# Tuning a minibinder against CadC

The target is the cadmium resistance transcriptional regulatory protein CadC from Alkalihalophilus pseudofirmus.

Target sequence: MNKKDTCEIFCYDEEKVNRIQGDLKTIDIVSVAQMLKAIADENRAKITYALCQDEELCVCDIANIIGITVANASHHLRTLHKQGIVRYRKEGKLAFYSLDDEHIRQIMMIVLEHKKEVNVNV

Starting binder sequence: SGASAAEQEAEDREYARSLREEIREVLEEARGDDRAEARRLLAEIEEALADPNFSSERLERLDEPYQRLFMELDSQ

Backbone model:
């Protein structure tokens, strides 16, 4: 059975277009984009990488590793936390941050591996 | 040091504006005592930004109170 055109403009492959459009309505892709934007900042990428290397770090050590102020590090960490990239625990007045789960570490490692291939194998 | 005094002040002001926007977002969702604290912090940072003698020390004093507010709101 040939379906009537459900696309208002020319479609090369109407069935594929309709299927993917439907998938996009059920996947929270906007939330995924916001998470990726949070990591895309140079300082936040450095922070995320540092947390890949150790199980947890206090805010002061993160600031020293990155070379920014504690206030600026705290701001970045709050941004990362809002997007589910990091989590923290309190110990007295100190906040100790770690990656939210293993998937974040895997994402960072895959991106780093891909960048090595692009830079060298061209 | 590699940055001039003017460049350092510009960086501090830009950070202060970013913090102000963060506090404004928190204020939209905060309630009760948390809302009152967010309003107090917002007024303080707006005053610091309006002061022709911008003070990084004044900005730094906002860090702990705001982090505490953030953690309280996050726990709800």
């Amino acid at each position: 059975m040939n379906k009537k055109d459900t696309c208002e403009i020319f479609c090369y492959d109407e069935e594929k277009v309709n299927r993917i459009q439907g998938d996009l309505k059920t996947i929270d892709i906007v939330s995924v984009a916001q998470m990726l934007k949070a990591i895309a900042d140079e300082n936040r990428a450095k922070i995320t990488y540092a947390l890949c290397q150790d199980e947890e770090l206090c805010v002061c050590d993160i600031a020293n590793i990155i070379g920014i102020t504690v206030a600026n590090a705290s701001h970045h960490l709050r941004t990362l936390h809002k997007q589910g990239i990091v989590r923290y625990r309190k110990e007295g007045k100190l906040a100790f941050y770690s990656l939210d789960d293993e998937h974040i570490r895997q994402i960072m490692m895959i991106v780093l591996e891909h960048k090595k291939e692009v830079n060298v194998n061209v | 040091s590699g940055a001039s005094a003017a460049e350092q002040e510009a960086e501090d002001r830009e950070y202060a504006r970013s913090l102000r926007e963060e506090i404004r977002e928190v204020l939209e969702e905060a309630r009760g005592d948390d809302r009152a604290e967010a309003r107090r912090l917002l007024a303080e940072i707006e005053e610091a930004l309006a002061d022709p003698n911008f003070s990084s020390e004044r900005l730094e004093r906002l860090d702990e109170p705001y982090q505490r507010l953030f953690m309280e709101l996050d726990s709800q």

All structures and binding outcomes described here are computed predictions rather than measurements.

## 1. D63M and E64Q

The mutations D63M and E64Q are flagged for a predicted loss of affinity. They remove two adjacent negative charges from binder helix 3, putting in a hydrophobic methionine and a neutral amide. Neither this variant nor the starting binder can be placed reliably on CadC, so contacts cannot explain the loss. The starting sequence remains the working design.

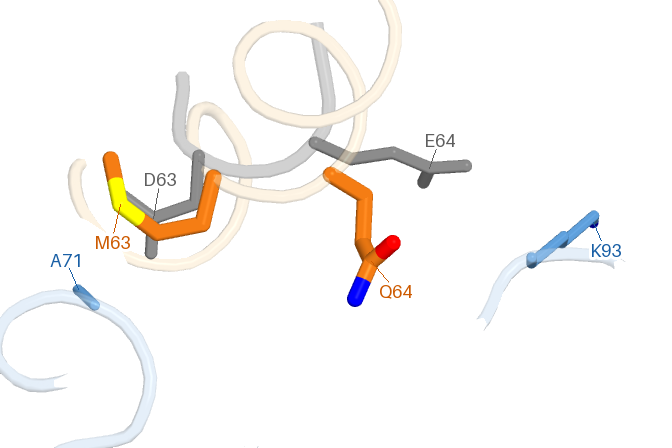
D63M and E64Q, with old side chains in gray, new ones in orange, and target Ala71 and Lys93 in blue. Each close-up shows one of several predicted models, with close polar atoms joined by dashes; the discussion ignores those that don't recur across predictions.

## 2. Y15D and L19E

Next to the working design, the variant with Y15D and L19E is predicted to bind worse. An aromatic and an aliphatic side chain on binder helix 1 both become acids. Losing that much nonpolar surface could harm packing, but there is no dependable pose to check this against. Both mutations are dropped.

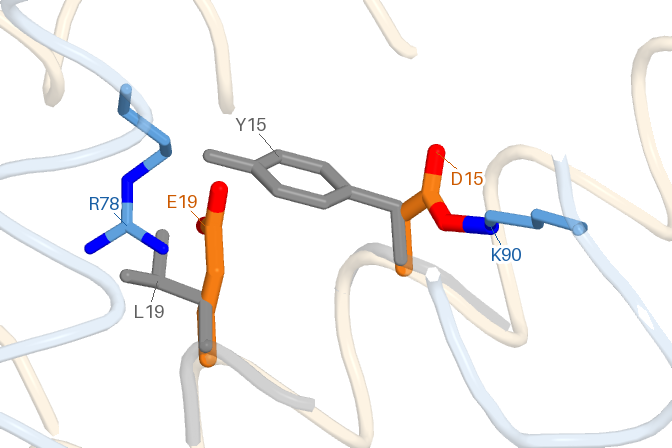
Y15D and L19E with target Arg78 and Lys90, the old binder superimposed on the new pose.

## 3. S18H and D74Q

S18H and D74Q yield a binder expected to grip CadC less firmly than the working design does. A small serine on binder helix 1 becomes a bulkier histidine, and an acid near the end of helix 3 becomes a longer, neutral amide. The binding mode is still uncertain, leaving the cause open, and neither mutation is kept.

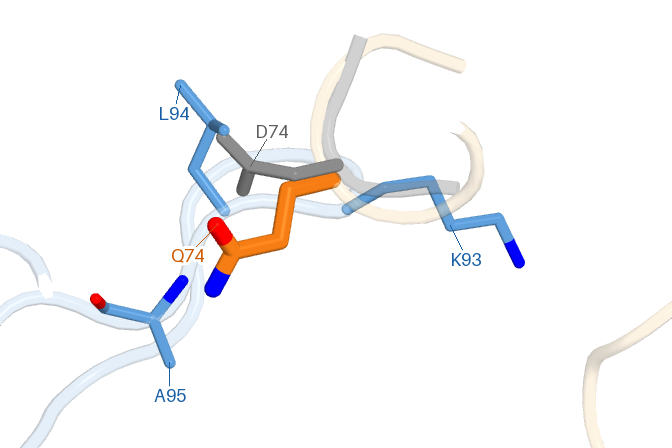
D74Q with target Lys93, Leu94 and Ala95, the old binder overlaid on the new pose.

## 4. Y15H and D74Y

The prediction flags Y15H with D74Y as a possible affinity loss. Binder position 15 takes a smaller, more polar ring, while position 74 trades its charge for a large aromatic group. Again, no trustworthy contacts are available to interpret, and the working design stays as it is.

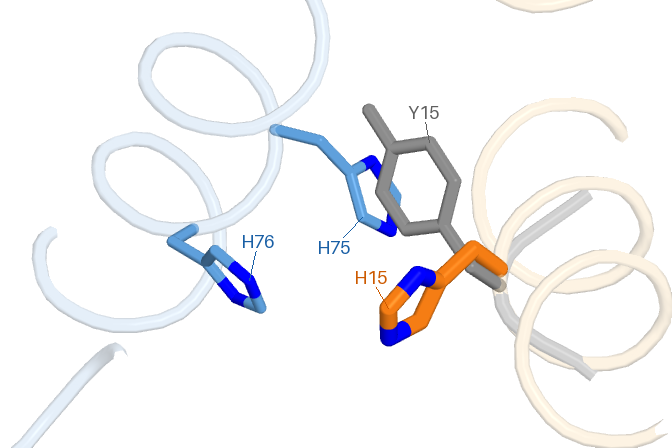
Y15H with target His75 and His76, the old binder aligned to the new pose.

## 5. Y15N and E60A

Compared with the working design, the variant carrying Y15N and E60A binds worse in the model. Both binder side chains shrink, removing a ring from helix 1 and a charge from helix 3. Alanine generally suits a helix, but this pair gives no well-defined complex from which to read a cause. It is set aside.

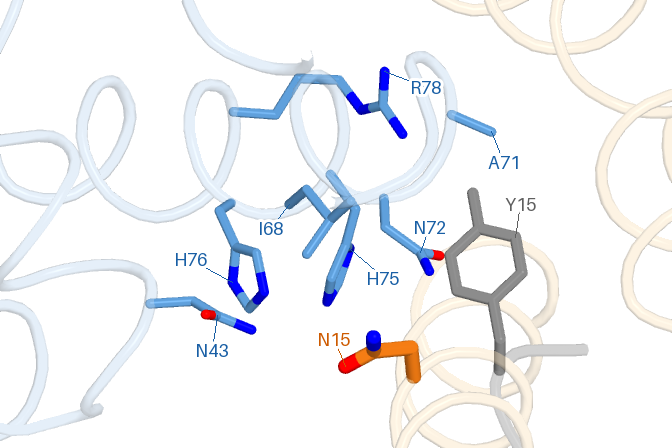
Y15N with target residues including Ala71, Asn72, His75 and Arg78.

## 6. R68Q and F70Y

R68Q and F70Y yield a binder predicted to grip the target far more firmly than the working design does. For the first time, the model places the binder with confidence. On binder helix 3, Gln68 rests against target Lys93, a loop residue, and hydrogen-bonds to its backbone. Binder Tyr70 lies against Arg78, His81 and Lys82 on a target helix and forms a hydrogen bond with His81.

This part of CadC is rich in basic side chains, so replacing arginine with neutral glutamine plausibly relieves repulsion. Tyrosine keeps the ring of phenylalanine and adds a hydroxyl capable of hydrogen bonding. Either or both could drive the gain, and the two enter the working design together.

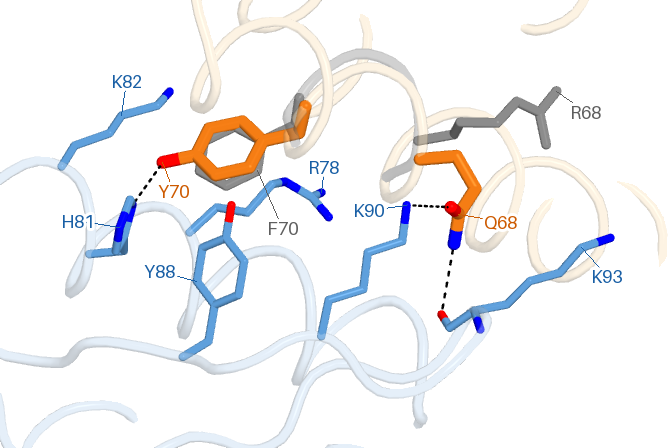
R68Q and F70Y with target Arg78, His81, Lys82, Tyr88, Lys90 and Lys93.

## 7. E25Y and Y66E

E25Y and Y66E are flagged for a large predicted loss of affinity. In the working design, Glu25 on helix 1 only grazes target Lys82, while Tyr66 on helix 3 packs against target Arg78. After the mutations, the binder no longer has a reliable placement.

A glutamate might look like a natural partner for arginine, but it cannot supply the broad face of a ring. That may be the problem, although the bulky new tyrosine at binder position 25 could also contribute. Both are discarded.

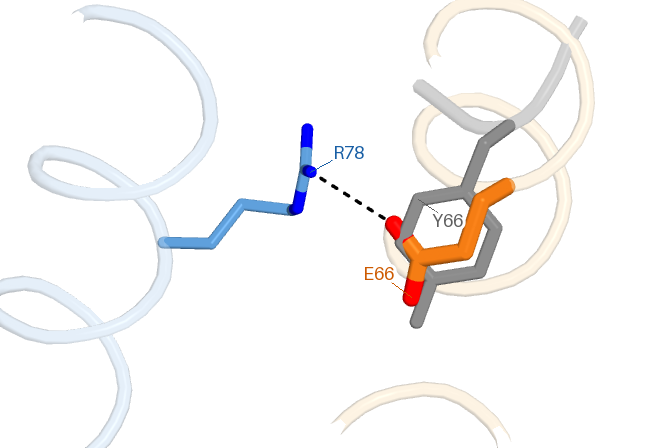
Y66E with target Arg78.

## 8. Y15N and D63I

Next to the working design, the variant with Y15N and D63I is predicted to bind about equally well. Binder Tyr15 contacts target Ala71, Asn72 and His75 and hydrogen-bonds to the Ala71 backbone. Asparagine keeps the packing against the first two and bonds to target Thr69 instead, while binder Glu11 gains a hydrogen bond to target Asn72.

At binder position 63, isoleucine gives up aspartate's hydrogen bond to target Ser74, stays against Ala71 and adds contact with Val70. The gains and losses appear to cancel, and the working design is unchanged.

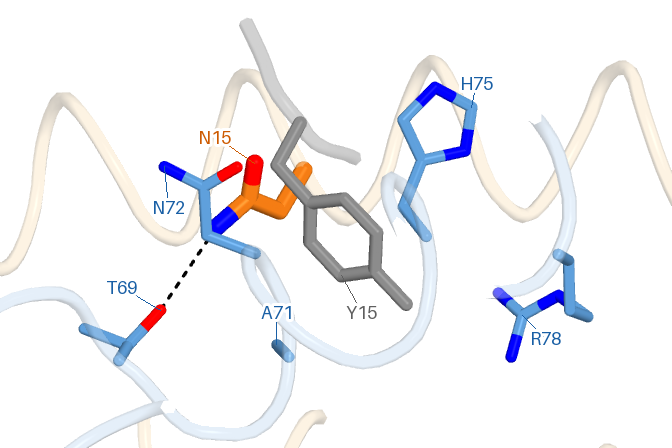
Y15N with target Thr69, Ala71, Asn72, His75 and Arg78.

## 9. Q68E and D74A

Q68E and D74A yield a binder expected to hold CadC far less firmly than the working design does. Beforehand, binder Gln68 bonds to the backbone of target Lys93, and binder Asp74 bonds to Tyr88 on a target strand. Afterward, the pose is uncertain.

Glutamate resembles glutamine in shape, but its charged side chain cannot donate a hydrogen bond, which may matter more than any attraction to the lysine. Alanine has no polar group with which to engage the tyrosine. Either change could account for the drop, and neither is carried forward.

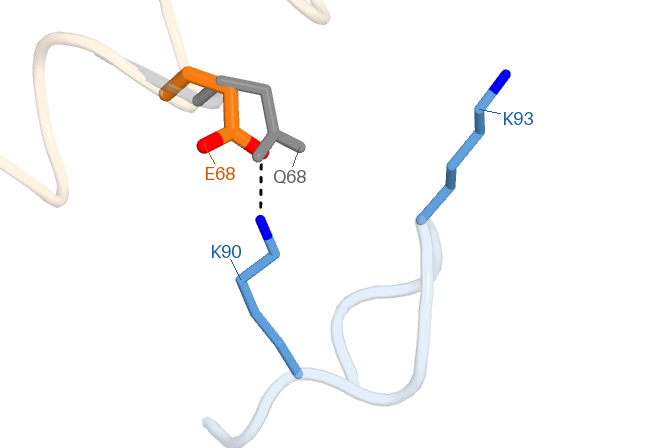
Q68E with target Lys90 and Lys93.

## 10. S18L and Y70N

The flag on S18L with Y70N is a large loss of computed affinity. Binder Ser18 makes only glancing contact with target His75, whereas binder Tyr70 spans target Arg78, His81 and Lys82. The variant cannot be positioned with any certainty. Asparagine is probably too short to cover the tyrosine's patch, and leucine may crowd the space near target His75. The working design retains its serine and tyrosine.

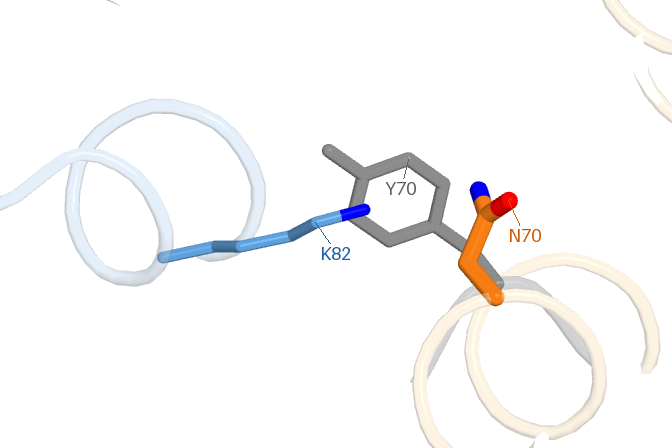
Y70N with target Lys82, the old binder superimposed on the new pose.

## 11. Y15V and Y70Q

Set beside the working design, the variant with Y15V and Y70Q is modelled to bind worse. Binder Val15 still meets target Ala71 and Asn72 but loses the backbone hydrogen bond and the contact with His75. Binder Gln70 reaches only target Arg78, leaving His81 and Lys82 behind.

The effects spread. Binder Gln8 gains contact with target Thr69, and binder Glu11 and Ser18 gain hydrogen bonds to target Asn72 and His75, respectively. However, binder Glu22 and Gln67 lose theirs to target His75 and Arg78, and binder Gln68 stops packing against target Lys93. Removing both rings seems to cost more than the new contacts repay, so the pair is dropped.

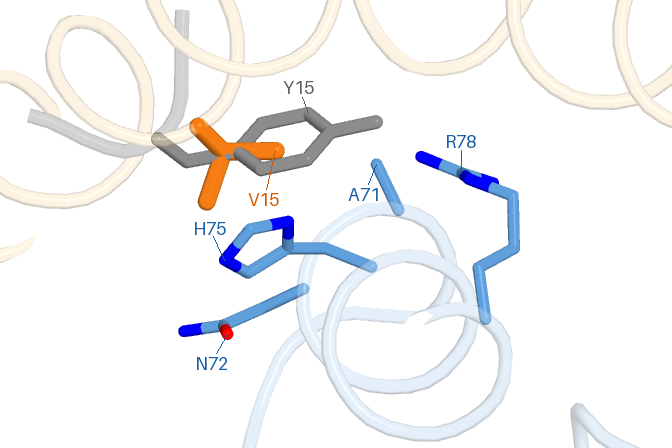
Y15V with target Ala71, Asn72, His75 and Arg78.

## 12. Y15F and S18A

Y15F and S18A yield a binder predicted to grip CadC more firmly than the working design does. Binder Phe15 lacks the hydrogen bond to the target Ala71 backbone but preserves the packing against Ala71, Asn72 and His75. Binder Ala18, like the serine before it, just brushes target His75. Elsewhere, binder Glu60 now packs against target Ala71 and bonds to its backbone.

The tyrosine hydroxyl thus appears dispensable, and alanine may help by stabilizing binder helix 1. Their contributions cannot be separated, and both mutations join the working design.

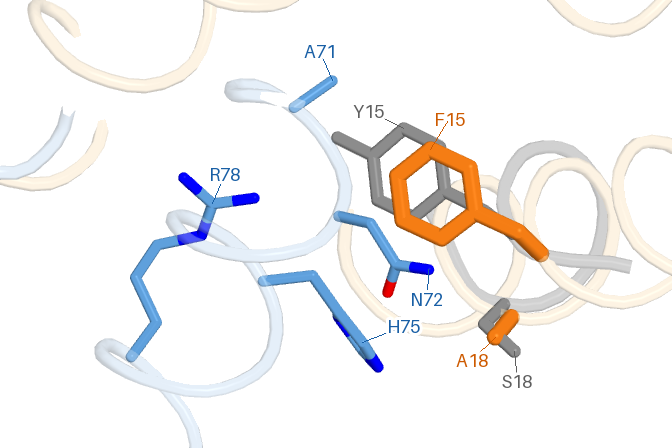
Y15F and S18A with target Ala71, Asn72, His75 and Arg78.

## 13. E25D and E60S

E25D and E60S are flagged for a predicted drop in affinity. In the current working design, Glu25 forms a salt bridge with target Lys82. Aspartate has the same charge but is one carbon shorter and makes no lasting contact with CadC. Binder Glu60 packs against and hydrogen-bonds to target Thr69 and Ala71, whereas serine scarcely reaches Ala71. Lost reach is a possible explanation, though the pair does not show that either glutamate is essential. Neither mutation is kept.

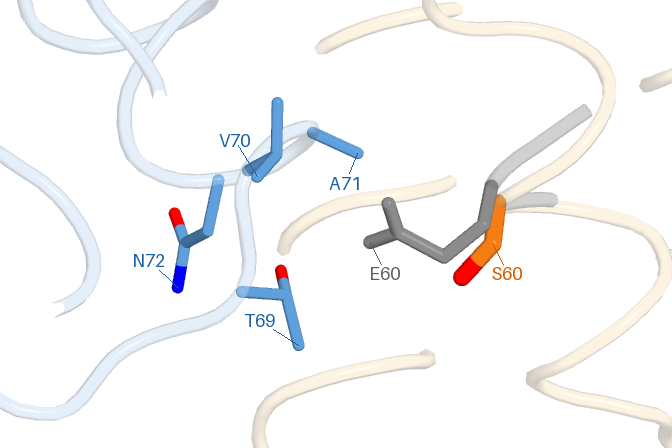
E60S with target Thr69, Val70, Ala71 and Asn72.

## 14. F15I and E60A

Next to the working design, the variant with F15I and E60A is predicted to bind better. Binder Ile15 keeps contact with target Asn72 and His75 but leaves Ala71. Binder Ala60 gives up the glutamate's hydrogen bonds and only skims target Ala71.

Early in binder helix 1, Glu11 gains a hydrogen bond to target Asn72, and Asp12 both packs against and bonds to target Thr69. Meanwhile, binder Glu25 and Glu64 lose their salt bridges to target Lys82 and Lys93, and binder Asp74 loses its packing against target Tyr88 while keeping the hydrogen bond.

The smaller side chains may let helix 1 settle closer to CadC. Since variant 13 sheds similar glutamate contacts and fares worse, those losses alone do not explain the outcomes. Alanine's greater helix preference over serine might contribute. Both mutations are kept.

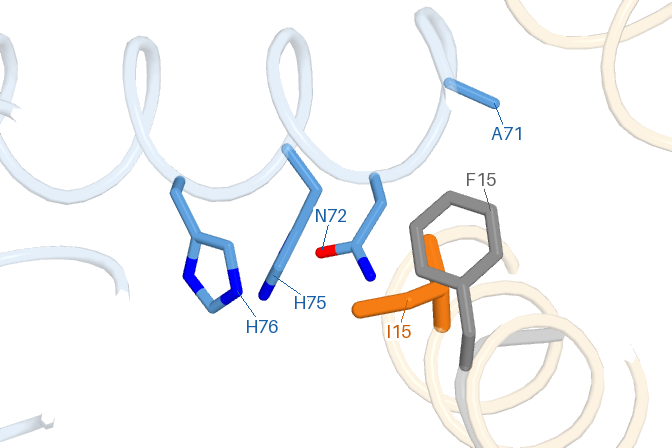
F15I with target Ala71, Asn72, His75 and His76.

## What CadC wants from a binder

Variant 14 is the best design overall, with a confidently modelled interface and far better predicted binding than the start. It carries Y15I, S18A, E60A, R68Q and F70Y.

Final binder sequence: SGASAAEQEAEDREIARALREEIREVLEEARGDDRAEARRLLAEIEEALADPNFSSERLARLDEPYQQLYMELDSQ

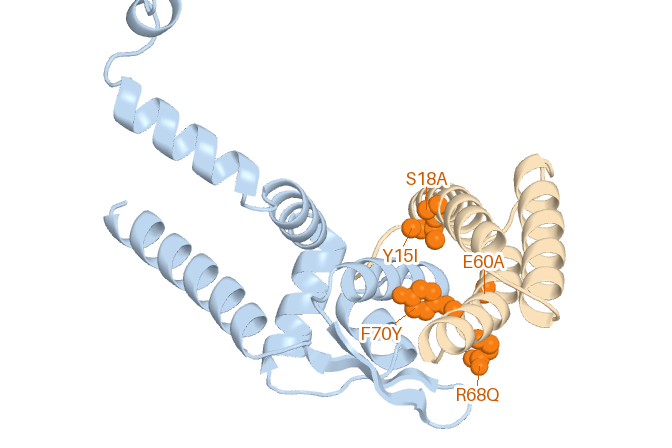
The final complex, with the target in pale blue, the binder in pale orange and side chains that differ from the start as orange spheres.

On binder helix 3, the predictions favor aromatic rings and polar partners facing the target's basic surface. Tyrosines at binder positions 66 and 70 together cover target Arg78, His81 and Lys82, while a neutral glutamine at 68 engages the target Lys93 backbone. Around them, binder Asp63 and Gln67 bond to target Ser74, Arg78 and Tyr97, binder Met71 and Asp74 meet target Tyr88, and binder Leu59 rests on target Ala71.

On binder helix 1, they favor a hydrophobic side chain at 15 against target Asn72 and His75. Binder Gln8, Glu11 and Asp12 engage the area around target Thr69 and Asn72, and binder Glu22 pairs with target Arg78 and Lys82. Alanine suffices at binder positions 18 and 60 in this setting.

The predictions argue against swapping the binder's rings at 66 and 70 for smaller polar groups, placing either charge at 68, or removing the acid at 74. Because every mutation comes paired with another, each of these preferences remains an inference.